# Nanobody design against a DUF2479 domain-containing protein

The target is a DUF2479 domain-containing protein from Eubacteriales: MKINEIKALDYQTDGDLLTIPFAETSVEAVLALDSAVLTVKTDAGDPVEVLAGYALKTATVAAADPTSVTAVYTRAVDGTAAALDTISARLVESEKENKLLKAQVSAATERSDFIEDCIAEMAVQVYNDEV

The starting nanobody, numbered sequentially along the chain: QVQLVESGGGLVQTGDSLRLSCAASGRTDSIELMGWFRQAPGKERELVAAISRNEIVIYYADFAKGRFTISRDNAKNMLYLRMSSLKPEDTAVYYCAAGLTVENLPRAERYLYWGQGTQVTVSS

Predicted complex (target, then binder):
Amino acid sequence: MKINEIKALDYQTDGDLLTIPFAETSVEAVLALDSAVLTVKTDAGDPVEVLAGYALKTATVAAADPTSVTAVYTRAVDGTAAALDTISARLVESEKENKLLKAQVSAATERSDFIEDCIAEMAVQVYNDEV
Amino acid sequence: QVQLVESGGGLVQTGDSLRLSCAASGRTDSIELMGWFRQAPGKERELVAAISRNEIVIYYADFAKGRFTISRDNAKNMLYLRMSSLKPEDTAVYYCAAGLTVENLPRAERYLYWGQGTQVTVSS
Repeated sequence: MKINEIKALDYQTDGDLLTIPFAETSVEAVLALDSAVLTVKTDAGDPVEVLAGYALKTATVAAADPTSVTAVYTRAVDGTAAALDTISARLVESEKENKLLKAQVSAATERSDFIEDCIAEMAVQVYNDEV
Repeated sequence: QVQLVESGGGLVQTGDSLRLSCAASGRTDSIELMGWFRQAPGKERELVAAISRNEIVIYYADFAKGRFTISRDNAKNMLYLRMSSLKPEDTAVYYCAAGLTVENLPRAERYLYWGQGTQVTVSS
């Protein structure tokens, strides 16, 4: 799975704590994450869940493997947590729609580029035949 | 200058716990990274654990992960290492060290200040 754009082996919640074992990354990349909104994605990049309202507590690095970074985050517990869970569900749905729309735009762009290439080739052929 | 003084070493049995302390004194305001290293007889000095000033970035050697906990108290200028489930292979002189910068991988050459060491001996 991925969290934002960083490979993660898993994630685990325990009360207000969130633990993420990141892989194939660096401590600098983990420190740069905006933990207010963490998007859980499949390996294919499909959004599954949003983990909102977290602040980084620790980033633990294995000295022998500095690409393995375990991050621990804290979150508010109570009615704020419930509201954040509701907002998170809406964000996941919005991100899925955005990804679908981007794929549709990319496909339309590819068709348009192909058609333009075909028109350019036919125009060259027509020009050459008139001579 | 910075001076580092370790304490808390001693003789313990396999499976015991031990807490090492390091008192820092002098011009400690420039210290960014503090850590524990150890050296067994006939071996090179190796990192045990290190911790940044803001206590967010923490490094552990593989042998220390899950058994040792590094912490620091910036108000008292203290560094700690809680060691649990001790094994005979943990027998070494443990050194407190301090450096001015945090890197992707803390290495002994990045540390400017060293304590005299405290002996930890773990019997069978």

All structures and binding effects here come from computation, not experiment.

## The CDR2 contact strip and nearby CDR3

The first candidate combines Val57Met in CDR2 with Leu105Ile in CDR3, and predicted binding is far weaker. In the parent sequence, Val57 rests against Val27 and Leu31 of a target helix, while Leu105 meets target Ala63. Longer methionine may crowd the helix, but the candidate cannot be placed reliably, so its contacts are unknown.

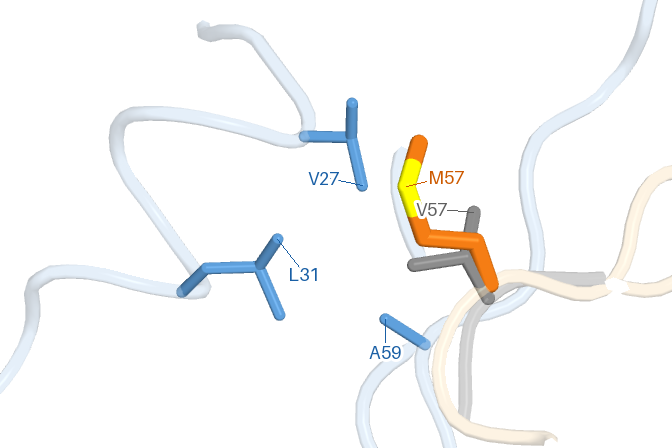
Val57Met overlaid on the parent pose near target Val27, Leu31 and Ala59, with the old side chain gray, the new one orange and target residues blue. Only one of the repeated predictions is pictured each time, with dashes for its possible hydrogen bonds; a bond that most other predictions lack is treated as absent in the text.

With Val57Lys and Asn104Lys, predicted affinity is much lower, and no dependable binding mode emerges. Asn104 only grazes the target, whereas Val57 occupies a hydrophobic patch where a charge would plausibly be costly.

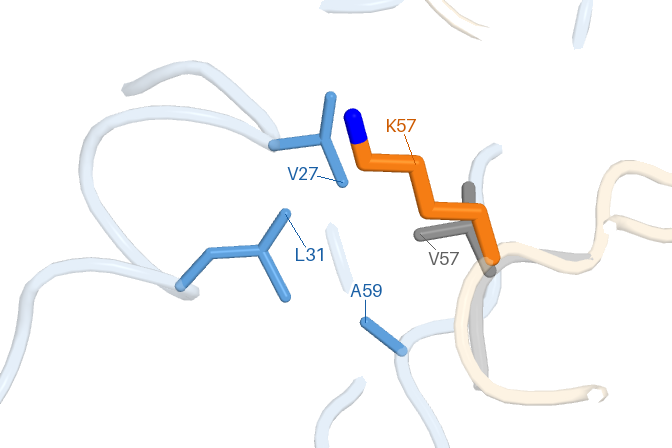
Val57Lys overlaid on the parent pose, with target Val27, Leu31 and Ala59.

Ile58Thr, Leu100Arg, Pro106Leu and Leu112Asp together are far inferior by the score. Of the original residues, only Ile58 has steady contacts: its side chain lies against target Thr58, and its backbone hydrogen-bonds to target Ala59 and Val61. Threonine offers less nonpolar surface, but four replacements and an unresolved pose leave the cause open.

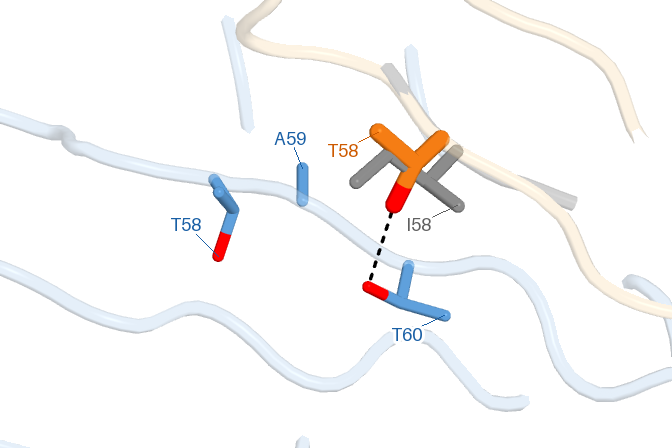
Ile58Thr beside target Thr58, Ala59 and Thr60.

The Ile56Val, Ile58Leu candidate is expected to be a much weaker binder. Ile56 normally covers Leu56 and Thr58 on the target strand and makes a backbone hydrogen bond to target Ala59. Dropping one carbon and moving a branch are small changes, yet the model no longer settles on a complex.

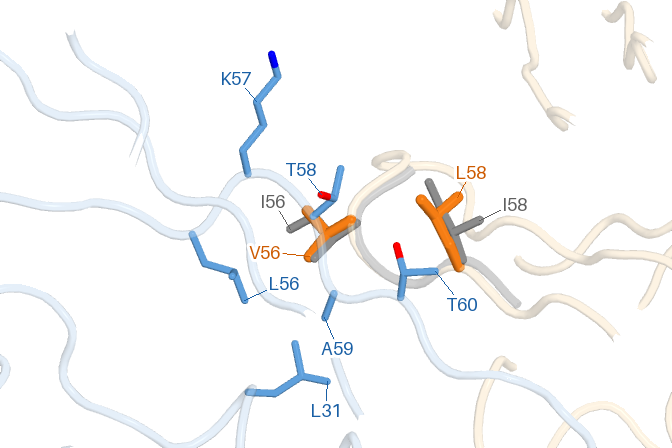
Ile56Val and Ile58Leu with target Leu31 and Leu56 through Thr60.

Predicted binding also falls sharply with Ile58Phe and Tyr59Gly, and the pose is uncertain. Glycine removes the ring that lies against target Val61. It also adds flexibility beside the hydrogen-bonded backbone, so this pair says little about phenylalanine itself.

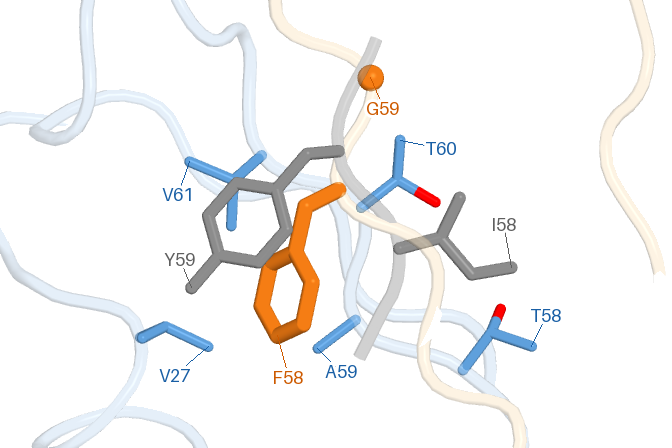
Ile58Phe and Tyr59Gly overlaid on the parent pose, near target Val27 and Thr58 through Val61.

Ile56Val with Val57Ile gives far lower predicted affinity and no trustworthy pose. The swap preserves composition but moves a carbon from the residue facing the target strand to the one facing the helix. Hydrophobicity alone is apparently not enough.

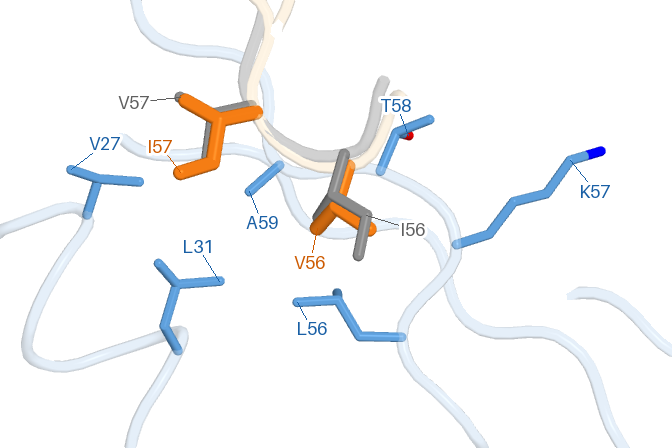
Ile56Val and Val57Ile with target Val27, Leu31 and Leu56 through Ala59.

Next come Ile56Leu and Val57Leu, which are much inferior by the score. Both original residues are beta-branched, a shape that favors an extended backbone. Leucine may fit the strand and helix less well, though no reliable complex is available to check.

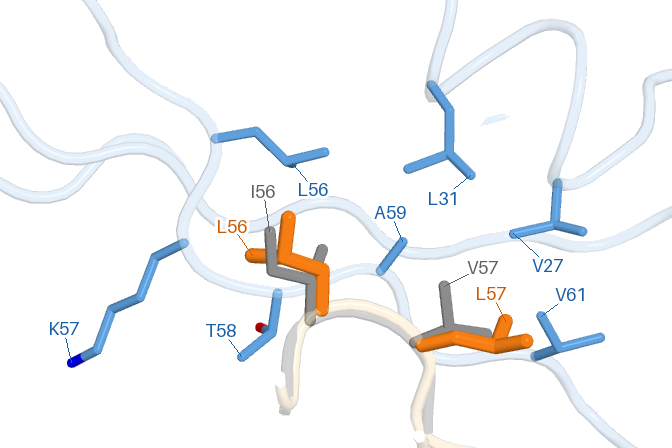
Ile56Leu and Val57Leu overlaid on the parent pose, near target Val27, Leu31, Leu56 through Ala59, and Val61.

A broader rewrite, Ile56Tyr, Val57Lys, Ile58Tyr and Tyr59Leu, is expected to bind far more weakly. It alters every CDR2 side chain that is seated on the target, including putting a charge at the hydrophobic helix contact. The pose is undetermined, and no single replacement can be blamed.

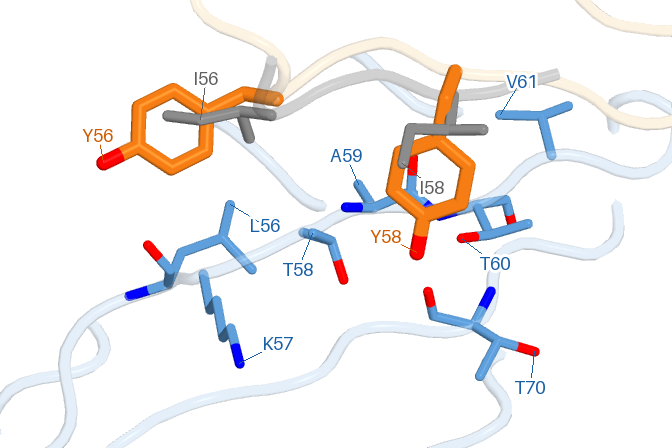
Ile56Tyr and Ile58Tyr overlaid on the parent pose, with target Leu56 through Val61, and Thr70.

For Ile56Gly and Ile58Val, predicted binding is much weaker, again without a dependable pose. One side chain flanking target Thr58 disappears and the other shrinks, which probably leaves too little surface to bury. The starting design remains the parent sequence.

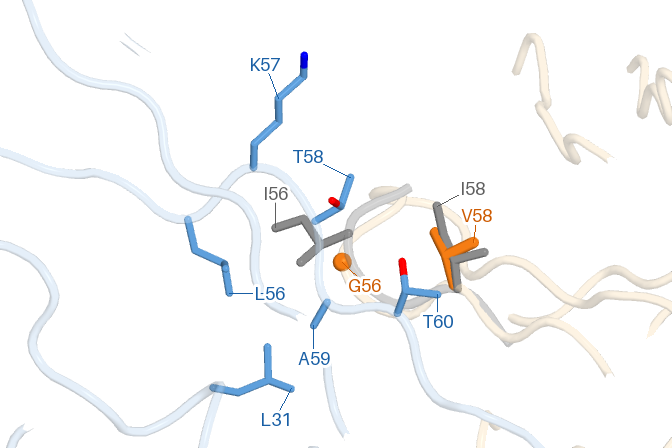
Ile56Gly and Ile58Val overlaid on the parent pose, near target Leu31 and Leu56 through Thr60.

## CDR3 and the target strand's adjoining loop

Asn104Val with Leu112Asp has higher predicted affinity and becomes the parent sequence. Asn104 skims target Val27, Glu28, Val61 and Pro66, whereas valine skims only Glu28. Position 112 has no steady contact before or after. The contacts do not explain the gain.

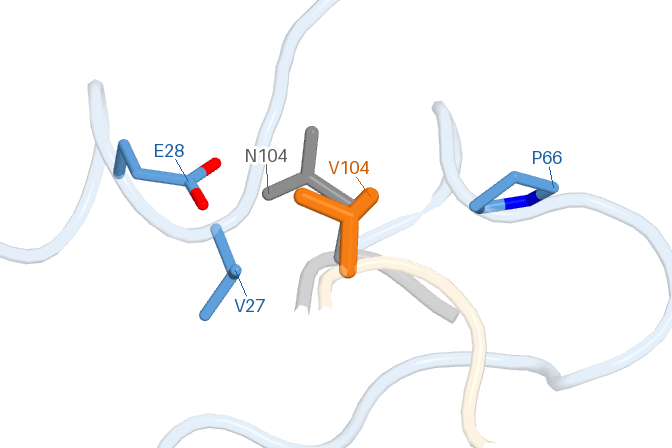
Asn104Val near target Val27, Glu28 and Pro66.

Ile58Trp and Tyr59Ile leave predicted binding about the same, so neither is kept. Tryptophan retains the backbone hydrogen bonds and covers target Thr60 as well as Thr58, showing that a large ring can be accommodated. Position 59 trades target Val61 for Ala63, while binder Val104 reaches target Val27 and binder Pro106 reaches target Ala63. More contacts need not mean a better design.

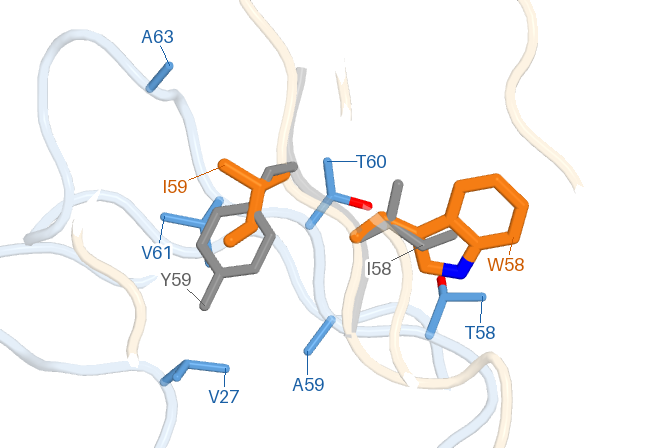
Ile58Trp and Tyr59Ile with target Val27, Thr58 through Val61, and Ala63.

The candidate carrying Ile58Phe and Pro106Trp is expected to be a stronger binder, and both replacements carry forward. Phenylalanine spans target Thr58 and Thr60 with its backbone bonds intact. Tryptophan reaches target Val61 and Pro66, where the binder's proline had no steady contact. Either ring could help by burying nonpolar surface.

Elsewhere, binder Tyr59 adds target Ala63, and binder Glu103 moves against the like-charged target Glu28. Framework Tyr60 loses its contact with target Thr60 and its backbone bonds to target Val61 and Ala63.

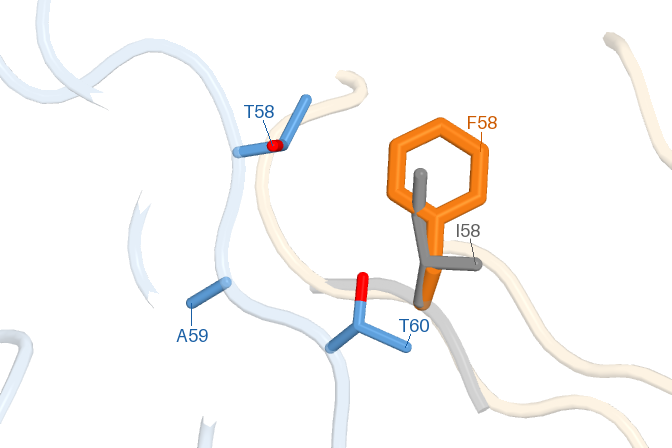
Ile58Phe against target Thr58, Ala59 and Thr60.

With Tyr59Trp and Glu103Asp, predicted affinity is far lower. Trp59 keeps target Val61 but loses Ala63, and binder Trp106 loses target Val61, perhaps because the bulkier residue at 59 disturbs the fit. The shorter Asp103 withdraws from target Glu28 and the binder's Tyr60 backbone bonds return, but neither rescues the candidate.

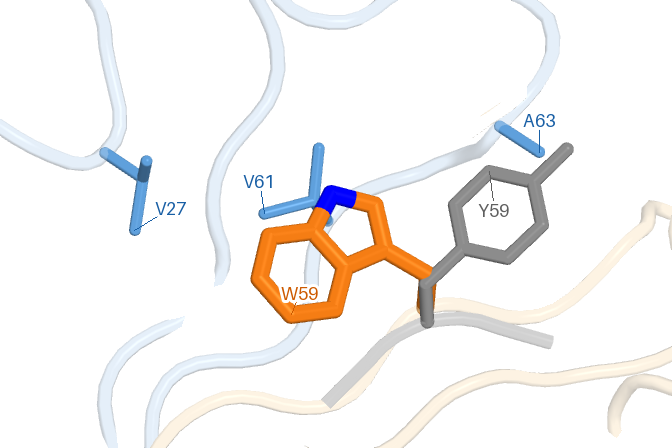
Tyr59Trp near target Val27, Val61 and Ala63.

Tyr59Ile, Thr101Ser, Val102Ile and Val104Asp are together superior by the score, giving a new parent sequence. Isoleucine at 59 holds both target Val61 and Ala63 with a smaller side chain. Position 101 still has no steady contact, 102 still brushes the target helix, and 104 gives up its faint contact with target Glu28. Binder Glu103 stops pressing on that glutamate, which might ease repulsion, while binder Trp106 loses target Val61. No one replacement can take the credit.

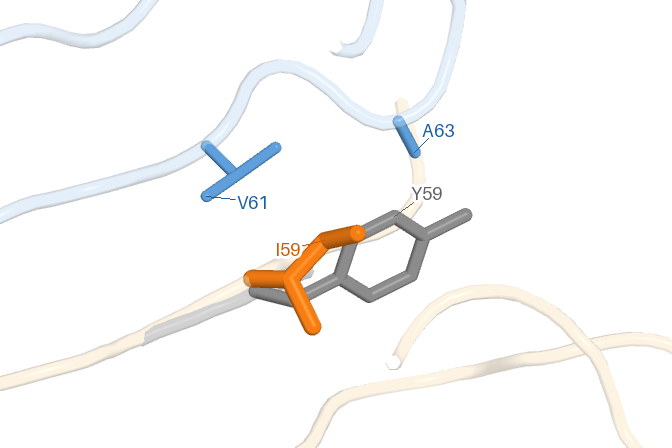
Tyr59Ile beside target Val61 and Ala63.

## The CDR2 edge and positions 58 and 106

Glu55Gly, Phe58Leu, Asp104His and Trp106Leu make predicted binding far weaker. Position 55 still only grazes target Lys57 and Thr58, Leu58 keeps phenylalanine's partners, and 104 remains without steady contact. Leu106 touches target Ala63 as well as Pro66, and binder Tyr60 regains its earlier contacts. Nothing in these contacts accounts for the drop.

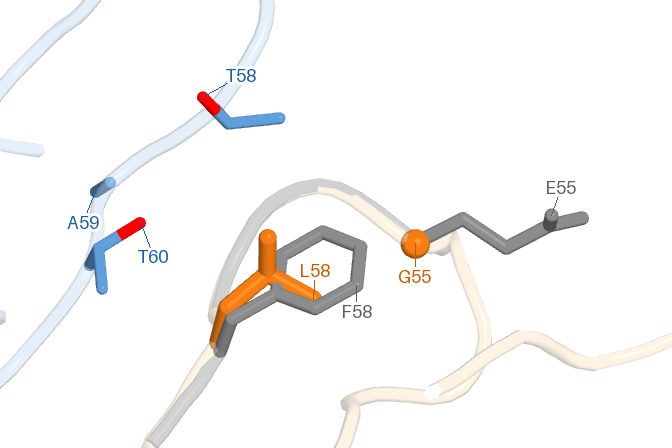
Phe58Leu and Glu55Gly, with target Thr58, Ala59 and Thr60.

Glu55Gly and Trp106Leu alone are also far inferior by the score, so this pair is enough for a large loss. Leu106 again meets target Ala63 and Pro66 and the binder's Tyr60 bonds return, but binder Ile59 loses target Val61. Leucine may be a poor substitute for a broad ring against proline. Alternatively, Gly55 may loosen CDR2 or forfeit a weak attraction to target Lys57.

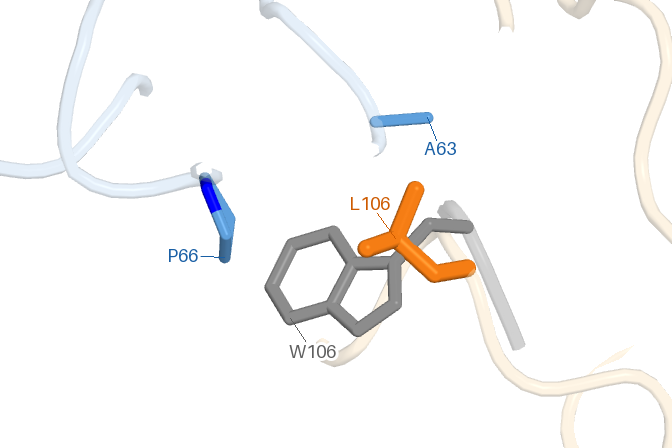
Trp106Leu near target Ala63 and Pro66.

Phe58His with Glu103Tyr lowers predicted affinity and is not kept. Histidine preserves the contacts with target Thr58 and Thr60 and both backbone bonds, and Tyr103 grazes target Glu28 as glutamate did. A more polar ring may cost more to bury, though the contacts do not separate the two replacements.

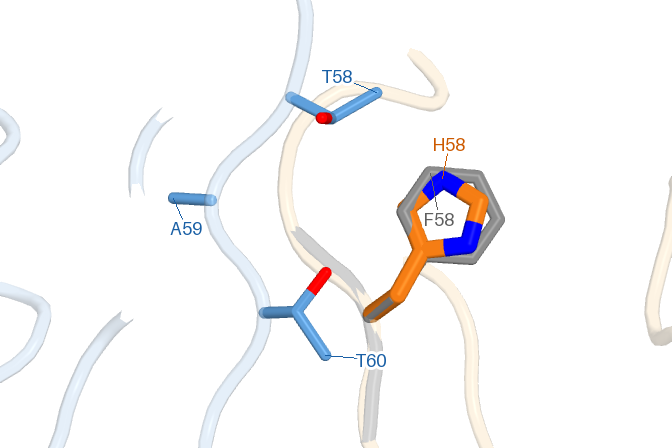
Phe58His beside target Thr58, Ala59 and Thr60.

## The overall interface

The best design carries Ile58Phe, Tyr59Ile, Thr101Ser, Val102Ile, Asn104Asp, Pro106Trp and Leu112Asp. Its predicted binding is far stronger than the starting nanobody's, and its interface is modelled with confidence.

Its sequence is: QVQLVESGGGLVQTGDSLRLSCAASGRTDSIELMGWFRQAPGKERELVAAISRNEIVFIYADFAKGRFTISRDNAKNMLYLRMSSLKPEDTAVYYCAAGLSIEDLWRAERYDYWGQGTQVTVSS

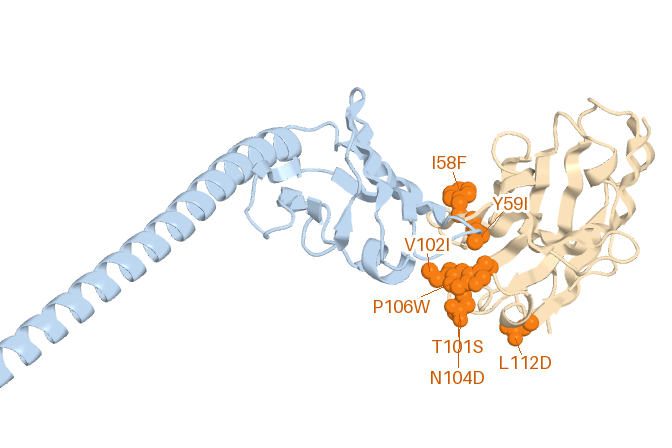
The final complex, with the target pale blue, the binder pale orange and side chains that differ from the start as orange spheres.

The predictions favor a CDR2 backbone that pairs with the target strand, with binder positions 56 and 58 hydrogen-bonding to target Ala59 and Val61. Around those bonds they favor nonpolar side chains: Ile56 on target Leu56 and Thr58, compact Val57 on target Val27 and Leu31, Phe58 across target Thr58 and Thr60, and Ile59 on target Val61 and Ala63. CDR3 adds the broad ring of Trp106 against target Pro66.

They argue against altering binder positions 56 and 57, even conservatively, and against glycine in this stretch of CDR2. Polar residues at 58, tryptophan at 59 and leucine at 106 also appear only in inferior candidates. Every candidate combines replacements, so these preferences are inferences, best applied by preserving the strand pairing and judging side-chain fit over the number of contacts.